The target is a DUF6794 domain-containing protein from Chlorobiaceae, and the binder is a nanobody. Residues are numbered sequentially along each chain as shown.

Target sequence: MPKKSHWPKTIKNATERIIAQMSEEDKRTLRGTNKEELAKFNFGMGVYIRNKFGLFDGNEALMKACALSQHGEIYNIFYGDDPDSAAGVIIEAVWKELKSAA

Starting nanobody, the first reference: DVQLVESGGGLVQPGGSLRLSCAASGDISAYLITGWYRQAPGKQRELVATIRDGGRTNYADSVKGRFTISRDNAKNTVYLQMNSLRPEDTAVYYCNAPALVSLLKPKDYWGQGTLVTVSS

In silico complex, binder last:
């Protein structure tokens, strides 16, 4: 299966792919969700992100981008291989994009 | 769409072992949270074990140390290894696997069940 060649390597590209897959109903639901409640999407959007974007399977570019977004330039000191946190970064990026486009 | 087919049930003596399999067809990822449930005659369906994406597991207290859930991503199959079986483990065992029909709303899929009978 040619999965690795199709993984997004940046937060921007990951965000664009997710939004392209979302129904208008799901966009409305996410847009209306408070930032503090985004963690509830871990079992839907988070699962999709972790599995379809290869976060358990070696998508180092996207993992590093997410770690840098959370920790800035010192991510190598505090960097852990944590797909749950990376999925959270991407969920928030999608949420921000949907709110700004409204 | 997704179909789940359980297998591996049967009659076994107390203290014996069985391995149940749940094979998924369609676009279901073994990375989703999957679970085994069981229903004994006259009782409500109860959770037995789950395995989430990334491999973390959770077990009902009644089966901890005796049952092991595992996943083979290449085969889209989830297993339940059942050791030290007791008569109270007798039940129809069901596989459950949520699948994403939208990015926010997973849909539950269930197999038809496989009967496990633990009897002398």
């Amino acid at each position: 299966m040619p999965k690795k060649s199709h993984w997004p390597k940046t937060i921007k590209n990951a965000t664009e792919r997710i939004i392209a897959q979302m129904s208008e109903e799901d966009k409305r639901t996410l847009r209306g969700t408070n930032k503090e409640e985004l963690a509830k999407f871990n079992f839907g959007m988070g699962v999709y992100i972790r599995n379809k974007f290869g976060l358990f399977d070696g998508n180092e570019a996207l993992m590093k981008a997410c770690a840098l977004s959370q920790h800035g330039e010192i991510y190598n000191i505090f960097y852990g291989d944590d797909p749950d946190s990376a999925a959270g970064v991407i969920i928030e990026a999608v949420w921000k994009e949907l709110k700004s486009a409204a | 769409d997704v179909q789940l087919v359980e297998s591996g049930g049967g009659l076994v003596q107390p203290g014996g072992s069985l391995r149940l399999s749940c094979a998924a067809s369609g676009d279901i990822s073994a990375y989703l949270i999957t679970g085994w449930y069981r229903q004994a005659p006259g009782k409500q369906r109860e959770l037995v074990a789950t395995i989430r994406d990334g491999g973390r597991t959770n077990y009902a207290d009644s089966v901890k140390g005796r049952f092991t859930i595992s996943r083979d991503n290449a085969k889209n199959t989830v297993y339940l290894q059942m050791n030290s079986l007791r008569p109270e483990d007798t039940a129809v065992y069901y596989c459950n696997a949520p699948a994403l029909v939208s990015l926010l709303k997973p849909k539950d899929y269930w197999g038809q069940g496989t009967l496990v009978t633990v009897s002398s």

Every structure and every binding outcome described here was computed; none was measured.

## Mutant 1: positions 30, 53 and 103

The predicted effect on binding of alanine 30 to tyrosine (CDR1), aspartate 53 to glutamate (CDR2) and leucine 103 to methionine (CDR3) was neutral, so the reference stayed as it was. Tyr30, like Ala30, made no steady contact with the target. Glu53 kept the salt bridge to the target's Arg50 and the packing on its Phe56. Met103 held Ile18, Gln21 and Tyr48 and added Met22 and Met45, plus a backbone hydrogen bond to Asp26. Those extra contacts brought no overall predicted gain, and the contacts do not say why.

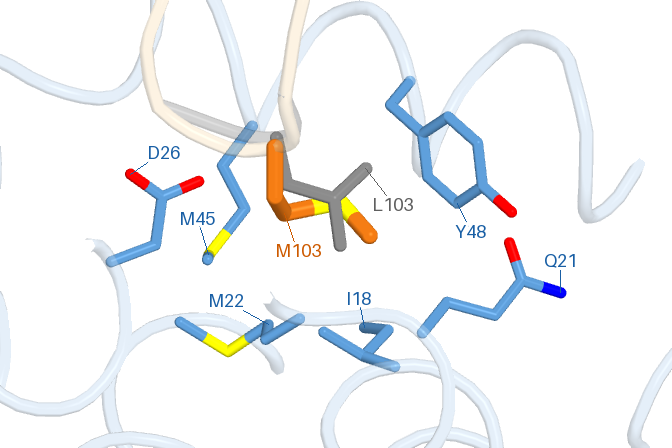
Close-up of leucine 103 to methionine, with the old side chain gray, the new one orange, and the target's Ile18, Gln21, Met22, Asp26, Met45 and Tyr48 blue. Here and below, any dashes link polar atoms that lie close in one sampled model; only those that persist from model to model count as bonds in the text.

## Mutant 2: positions 98 and 103

Proline 98 to leucine and leucine 103 to methionine, both in CDR3, were modelled together and, compared with the reference, produced tighter predicted binding. The pair was carried forward. Pro98 had made no steady contact, whereas Leu98 packed on the target's Phe43 and Val47. Met103 again reached Met22 and Met45 and kept Ile18 and Tyr48. In CDR2, Arg52 exchanged a salt bridge with Asp84 for contacts with Asn51. The new hydrophobic contact at 98 probably helped, though the two mutations were not separated.

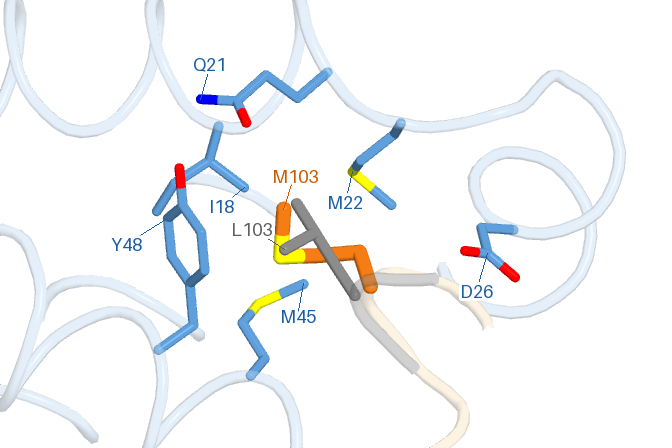
Close-up of leucine 103 to methionine in the second mutant, with the target's Ile18, Gln21, Met22, Asp26, Met45 and Tyr48.

## Mutant 3: positions 29 and 53

Benchmarked against the reference, the mutant with serine 29 to leucine (CDR1) and aspartate 53 to glutamate (CDR2) was predicted to rank higher for binding, and it became the new reference. Ser29 had only grazed the target's Lys52; Leu29 packed on Tyr48. Asp53 had paired with Lys52, while Glu53 paired with Arg50 and packed on Val47. The whole pose shifted, bringing the binder's Leu32 and Ile33 onto Phe43. Greater hydrophobic contact from CDR1 may explain the gain, but the shift makes it hard to assign to either mutation.

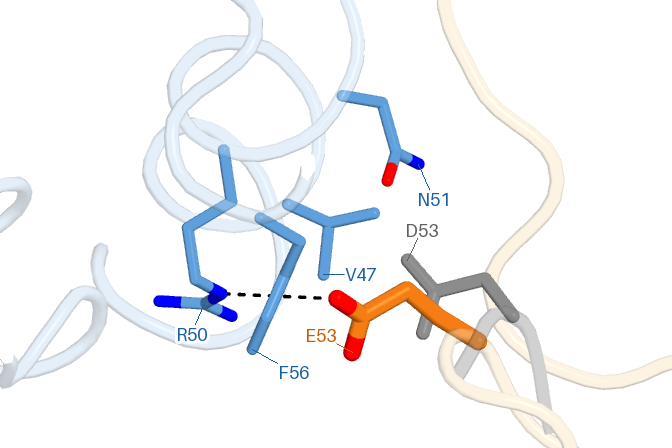
Close-up of aspartate 53 to glutamate, the old binder laid onto the new pose, with the target's Val47, Arg50, Asn51 and Phe56.

## Mutant 4: positions 30 and 54

The predicted effect on binding of alanine 30 to tyrosine (CDR1) and glycine 54 to leucine (CDR2) was negative, and the reference was kept. Tyr30 did more than Ala30 had: it added Val47 and a hydrogen bond to Asn51 to the existing packing on Tyr48. Leu54 only skimmed Asn51. Elsewhere, however, Glu53 lost its salt bridge with the target's Arg50, Lys105 lost its own with Glu25, and Ile33 left Phe43. The lost charge pairs may have outweighed what Tyr30 gained.

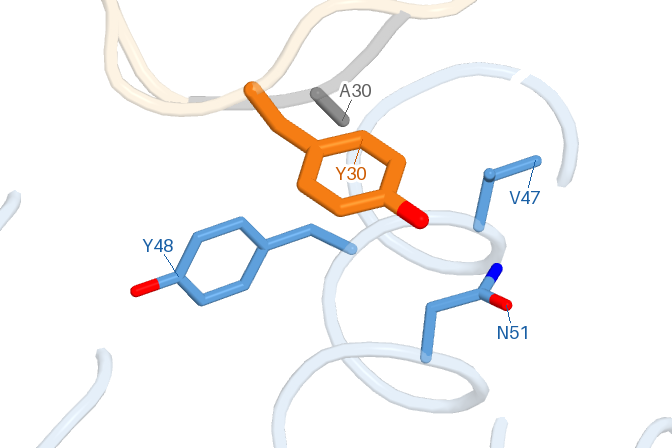
Close-up of alanine 30 to tyrosine, with the target's Val47, Tyr48 and Asn51.

## Mutant 5: positions 29, 32 and 33

Leucine 29 to methionine, leucine 32 to phenylalanine and isoleucine 33 to alanine, all in CDR1, produced looser predicted binding than the reference, which stayed in place. Met29 still packed on the target's Tyr48 and gained a backbone hydrogen bond to Lys52. Phe32 kept Phe43 and Val47 but lost Gly44. Ala33 lost the contact with Phe43 that Ile33 had made. The smaller alanine side chain is one likely cause, although three mutations changed at once.

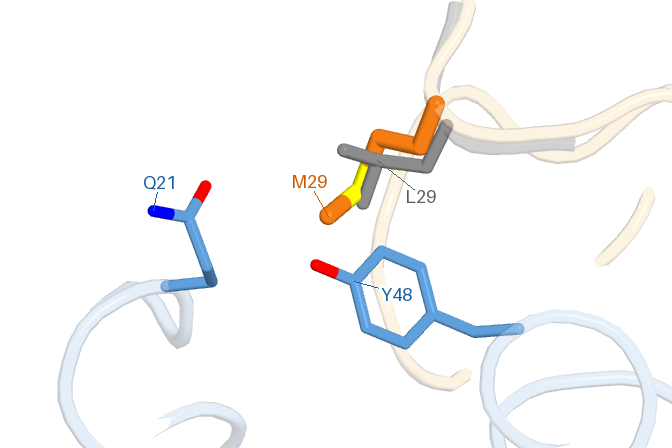
Close-up of leucine 29 to methionine, with the target's Gln21 and Tyr48.

## Mutant 6: positions 29 and 104

Benchmarked against the reference, the mutant with leucine 29 to serine (CDR1) and leucine 104 to isoleucine (CDR3) was predicted to rank lower for binding and was not carried forward. Ser29 lost the packing on Tyr48. Leu104 had sat among the target's Asp26, Thr29, Leu30, Phe41 and Met45; Ile104 no longer touched Leu30 or Met45. The pose also moved, and Leu32 and Ile33 came off Phe43. Less hydrophobic contact overall is a plausible reason.

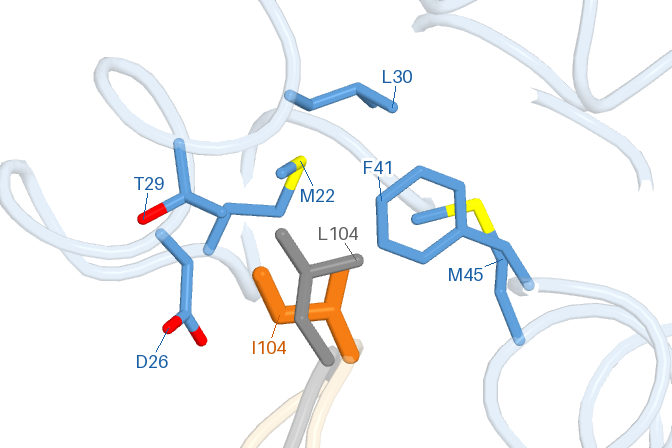
Close-up of leucine 104 to isoleucine, with the target's Met22, Asp26, Thr29, Leu30, Phe41 and Met45.

## Mutant 7: positions 29 and 104

The predicted effect on binding of leucine 29 to isoleucine and leucine 104 to isoleucine was strongly negative, and the reference remained. In the reference, Leu29 packed on the target's Tyr48 and Leu104 filled its hydrophobic patch. For the mutant, the model settled on no trustworthy placement, so the new contacts cannot be read. Isoleucine is as greasy as leucine, so hydrophobicity alone does not account for the drop; the different side-chain shape may matter.

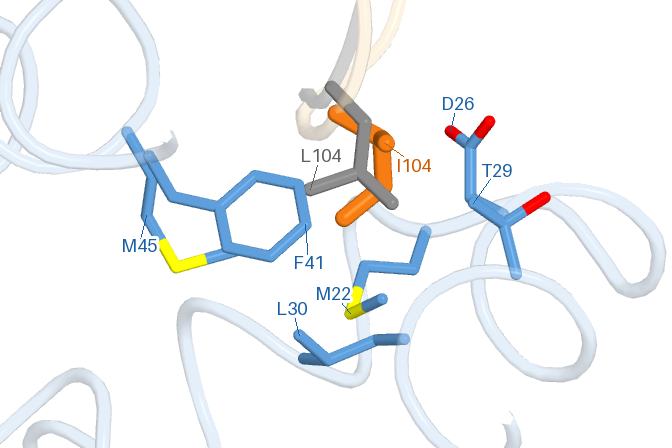
Close-up of leucine 104 to isoleucine in the seventh mutant, with the target's Met22, Asp26, Thr29, Leu30, Phe41 and Met45.

## Mutant 8: positions 30, 100 and 104

Alanine 30 to lysine (CDR1), with leucine 100 to methionine and leucine 104 to isoleucine (both CDR3), produced looser predicted binding than the reference, which was retained. Lys30 gave up Ala30's packing on Tyr48 and lay only loosely near the target's Lys52, a residue of like charge. Met100 kept Gly44 and added Tyr48. Ile104 again missed Leu30 and Met45. The pose shifted and Leu29, Leu32 and Ile33 lost their earlier partners, so the loss probably reflects weaker hydrophobic packing as a whole.

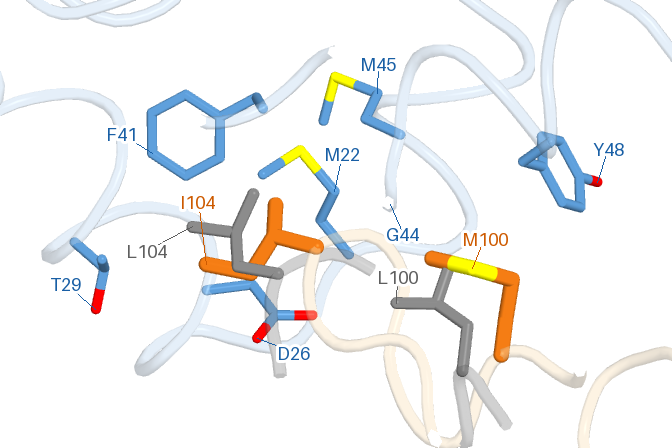
Close-up of leucine 104 to isoleucine and leucine 100 to methionine, with the target's Met22, Asp26, Thr29, Phe41, Gly44, Met45 and Tyr48.

## Mutant 9: positions 98 and 103

Benchmarked against the reference, the mutant with leucine 98 to tryptophan and methionine 103 to leucine, both in CDR3, was predicted to rank lower for binding, and the reference stood. Trp98 made no steady contact, where Leu98 had packed on the target's Phe43. Leu103 kept Gln21, Met22, Tyr48 and the backbone hydrogen bond to Asp26, but lost Ile18 and Met45. Tryptophan may simply have been too bulky for the place leucine occupied.

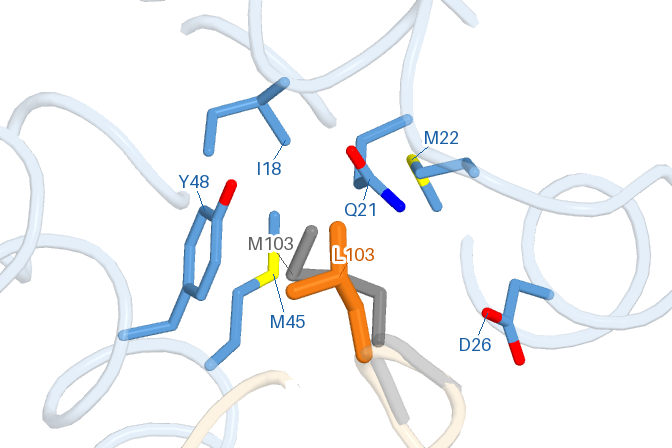
Close-up of methionine 103 to leucine, with the target's Ile18, Gln21, Met22, Asp26, Met45 and Tyr48.

## Mutant 10: positions 100 and 102

The predicted effect on binding of leucine 100 to threonine and serine 102 to alanine, both in CDR3, was strongly negative, leaving the reference unchanged. Thr100 still packed on the target's Gly44, and Ala102 stayed as loosely near Asp26 as Ser102 had been. The losses lay elsewhere: Ile33 and Leu98 left Phe43, and Glu53 left Val47. Threonine's smaller, more polar side chain may suit this greasy surface less well, but the contacts do not fully explain so large a drop.

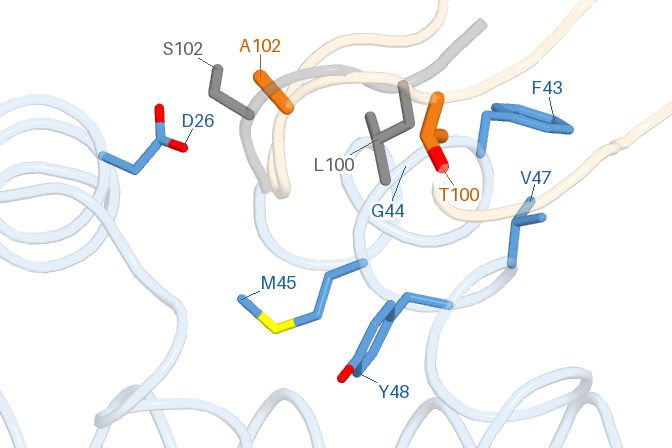
Close-up of leucine 100 to threonine and serine 102 to alanine, with the target's Asp26, Phe43, Gly44, Met45, Val47 and Tyr48.

## Mutant 11: positions 31 and 53

Tyrosine 31 to glycine (CDR1) and glutamate 53 to proline (CDR2) produced looser predicted binding than the reference, which was kept. Tyr31 had only brushed the target's Val47, and Gly31 made no steady contact. Glu53 had packed on Val47 and formed a salt bridge with Arg50; Pro53 packed on Asn51 instead. Proline carries no charge to pair with Arg50, which is the likeliest reason for the loss.

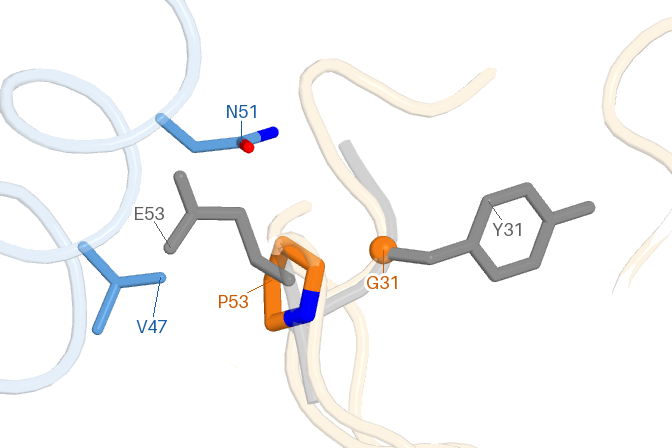
Close-up of glutamate 53 to proline and tyrosine 31 to glycine, the old binder laid onto the new pose, with the target's Val47 and Asn51.

## Mutant 12: positions 32 and 104

Benchmarked against the reference, the mutant with leucine 32 to phenylalanine (CDR1) and leucine 104 to proline (CDR3) was predicted to rank far lower for binding, and it was set aside. Leu32 had packed on the target's Phe43, Gly44 and Val47, and Leu104 on Asp26, Thr29, Leu30, Phe41 and Met45. No reliable pose emerged for the mutant, so its contacts are unknown. Proline is smaller and more rigid than leucine, and may have been unable to fill the same patch.

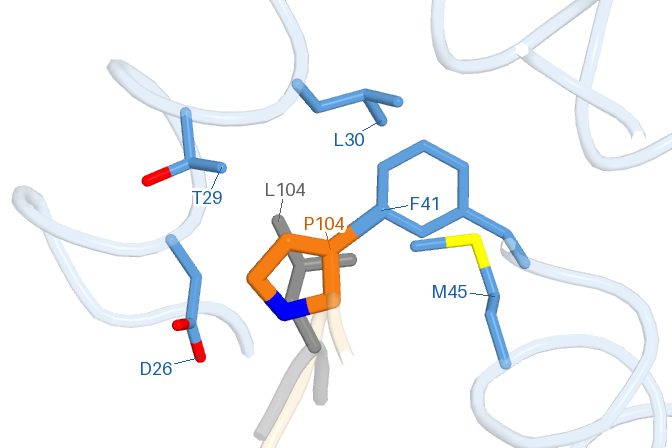
Close-up of leucine 104 to proline, with the target's Asp26, Thr29, Leu30, Phe41 and Met45.

## Mutant 13: positions 33, 105 and 106

The predicted effect on binding of isoleucine 33 to threonine (CDR1), lysine 105 to arginine and proline 106 to aspartate (both CDR3) was positive, and the mutant became the reference. Thr33 merely grazed the target's Phe43, on which Ile33 had packed. Arg105 kept Lys105's salt bridges with Glu25 and Asp26, and position 106 made no steady contact before or after. New hydrogen bonds appeared from Glu53 to Asn51, and from Ser102 and the backbone of Leu104 to Asp26. These polar contacts may have repaid the loss at 33.

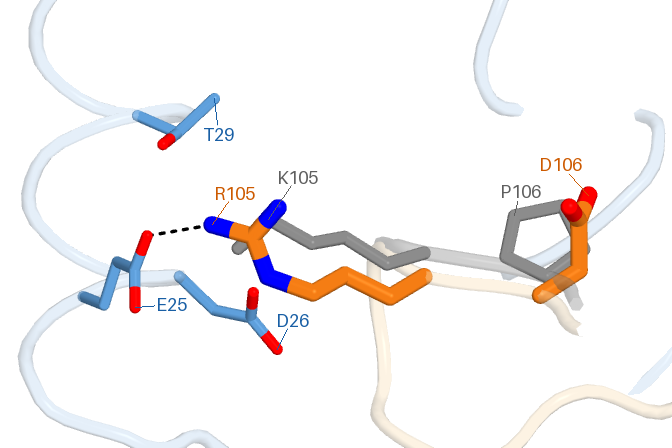
Close-up of lysine 105 to arginine and proline 106 to aspartate, with the target's Glu25, Asp26 and Thr29.

## Mutant 14: positions 28 and 30

Isoleucine 28 to valine and alanine 30 to tyrosine, both in CDR1, produced tighter predicted binding than the reference and were carried forward. Position 28 made no steady contact with either residue. Ala30 had only touched the edges of Val47 and Tyr48, while Tyr30 packed on the target's Val47, Asn51 and Lys52. Leu100 also gained Tyr48. The larger aromatic surface at 30 probably contributed, this time without the lost salt bridges seen in the fourth mutant.

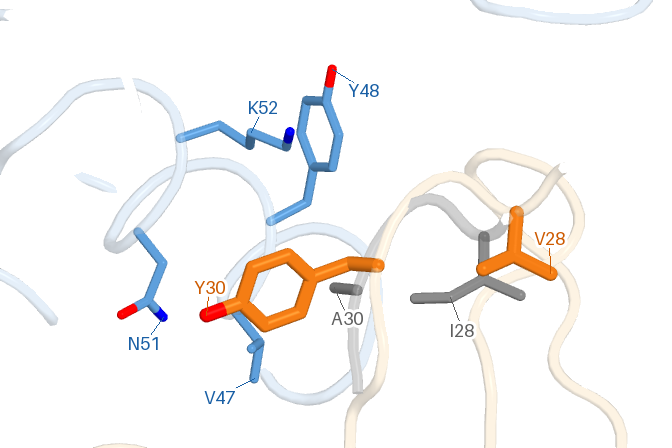
Close-up of alanine 30 to tyrosine and isoleucine 28 to valine, with the target's Val47, Tyr48, Asn51 and Lys52.

## Mutant 15: positions 32 and 102

Benchmarked against the reference, the mutant with leucine 32 to glutamate (CDR1) and serine 102 to arginine (CDR3) was predicted to rank far lower for binding, so the reference held. Glu32 kept Val47 but lost the target's Phe43 and Gly44. Arg102 replaced Ser102's hydrogen bond to Asp26 with salt bridges to Glu25 and Asp26. Meanwhile Glu53 lost Val47, Arg50 and Asn51. A charged side chain at 32, facing a hydrophobic surface, is a likely culprit, and the new salt bridges did not make up for it.

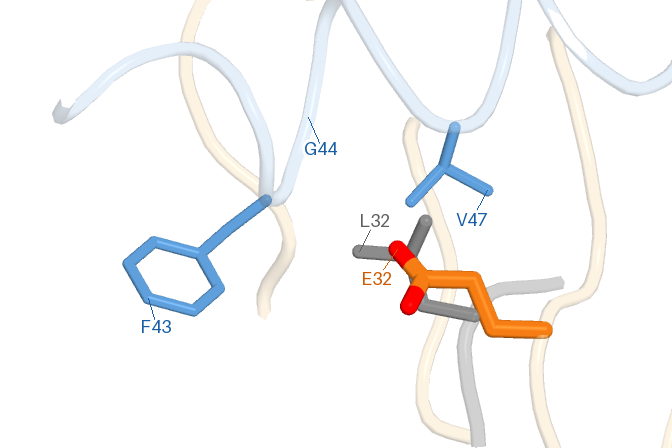
Close-up of leucine 32 to glutamate, with the target's Phe43, Gly44 and Val47.

## Mutant 16: positions 33, 54 and 55

The predicted effect on binding of threonine 33 to isoleucine (CDR1), glycine 54 to leucine and glycine 55 to aspartate (both CDR2) was positive, and the mutant became the reference. Ile33 packed on the target's Phe43 again, and Leu54 packed on Phe56, where Gly54 had made no steady contact. Asp55 touched nothing steadily. Arg105 lost its salt bridge with Glu25. The added hydrophobic contacts probably outweighed that loss, though their shares cannot be separated.

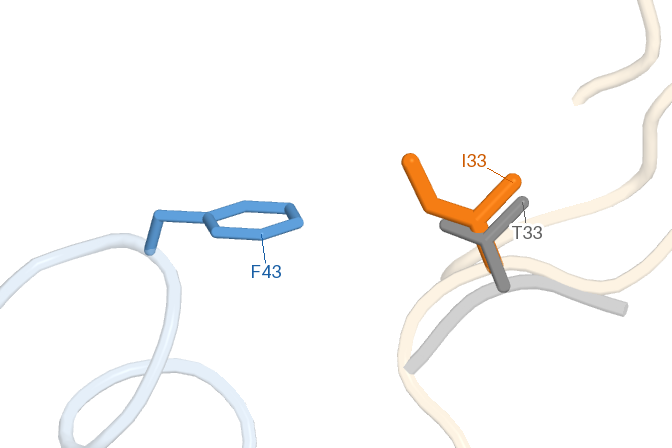
Close-up of threonine 33 to isoleucine, with the target's Phe43.

## Mutant 17: positions 54 and 105

Leucine 54 to glycine (CDR2) and arginine 105 to lysine (CDR3) produced predicted binding equivalent to that of the reference, which therefore stayed. Gly54 gave up the packing on the target's Phe56. Lys105 formed a salt bridge with Glu25, where Arg105 had only lightly touched Asp26. The two changes may have offset each other.

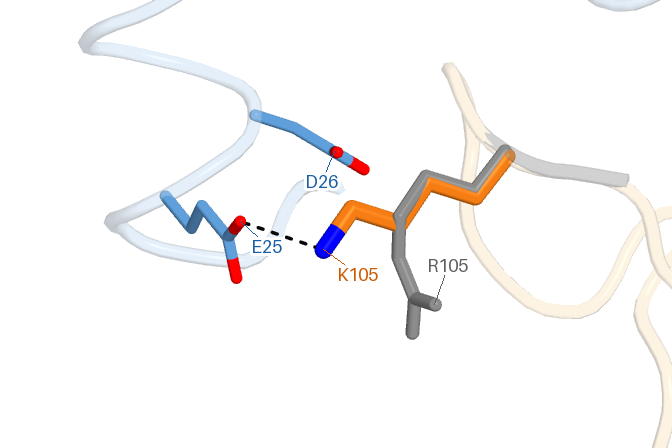
Close-up of arginine 105 to lysine, with the target's Glu25 and Asp26.

## The final design

The sixteenth mutant was the overall best, and was predicted to bind far better than the starting nanobody.

Final nanobody: DVQLVESGGGLVQPGGSLRLSCAASGDVLYYLITGWYRQAPGKQRELVATIRELDRTNYADSVKGRFTISRDNAKNTVYLQMNSLRPEDTAVYYCNALALVSMLRDKDYWGQGTLVTVSS

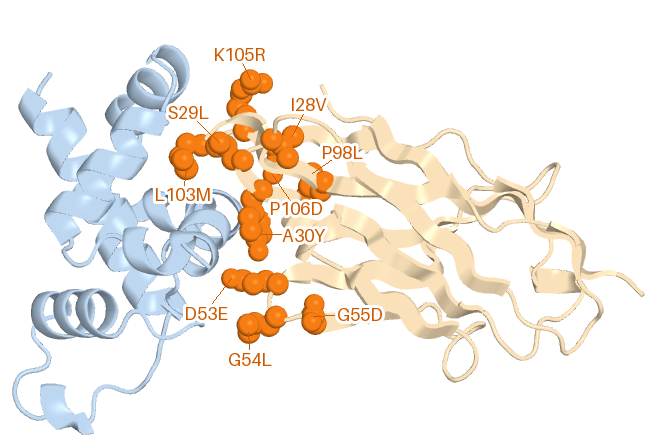
The whole final complex, target pale blue and binder pale orange, with the side chains that differ from the start shown as orange spheres.

## What this target wants from a binder

The predictions favored a hydrophobic CDR3 and CDR1 set against the target's helices, with a few charged or polar contacts at the edge. Leucine at 104 looked most important: isoleucine appeared in three weaker mutants and proline in one, always with companions. Leucine also looked best at 32, where glutamate accompanied a large loss, and at 29, where serine, methionine and isoleucine all came with losses. Leucine at 98 suited Phe43 better than proline or tryptophan appeared to. Methionine at 103 touched more of the target than leucine, but its own benefit was never isolated.

Glutamate at 53 is favored for pairing with Arg50, and proline there is best avoided. Tyrosine at 30 depended on its setting, with one neutral, one negative and one positive result. Isoleucine at 33 offered Phe43 a good contact, yet threonine was tolerated in one improved mutant. Leucine at 54 was likewise inconsistent. At 105, lysine and arginine both seemed acceptable near Glu25 and Asp26. Leucine at 100 and serine at 102 are the safer choices, since replacing both together was costly.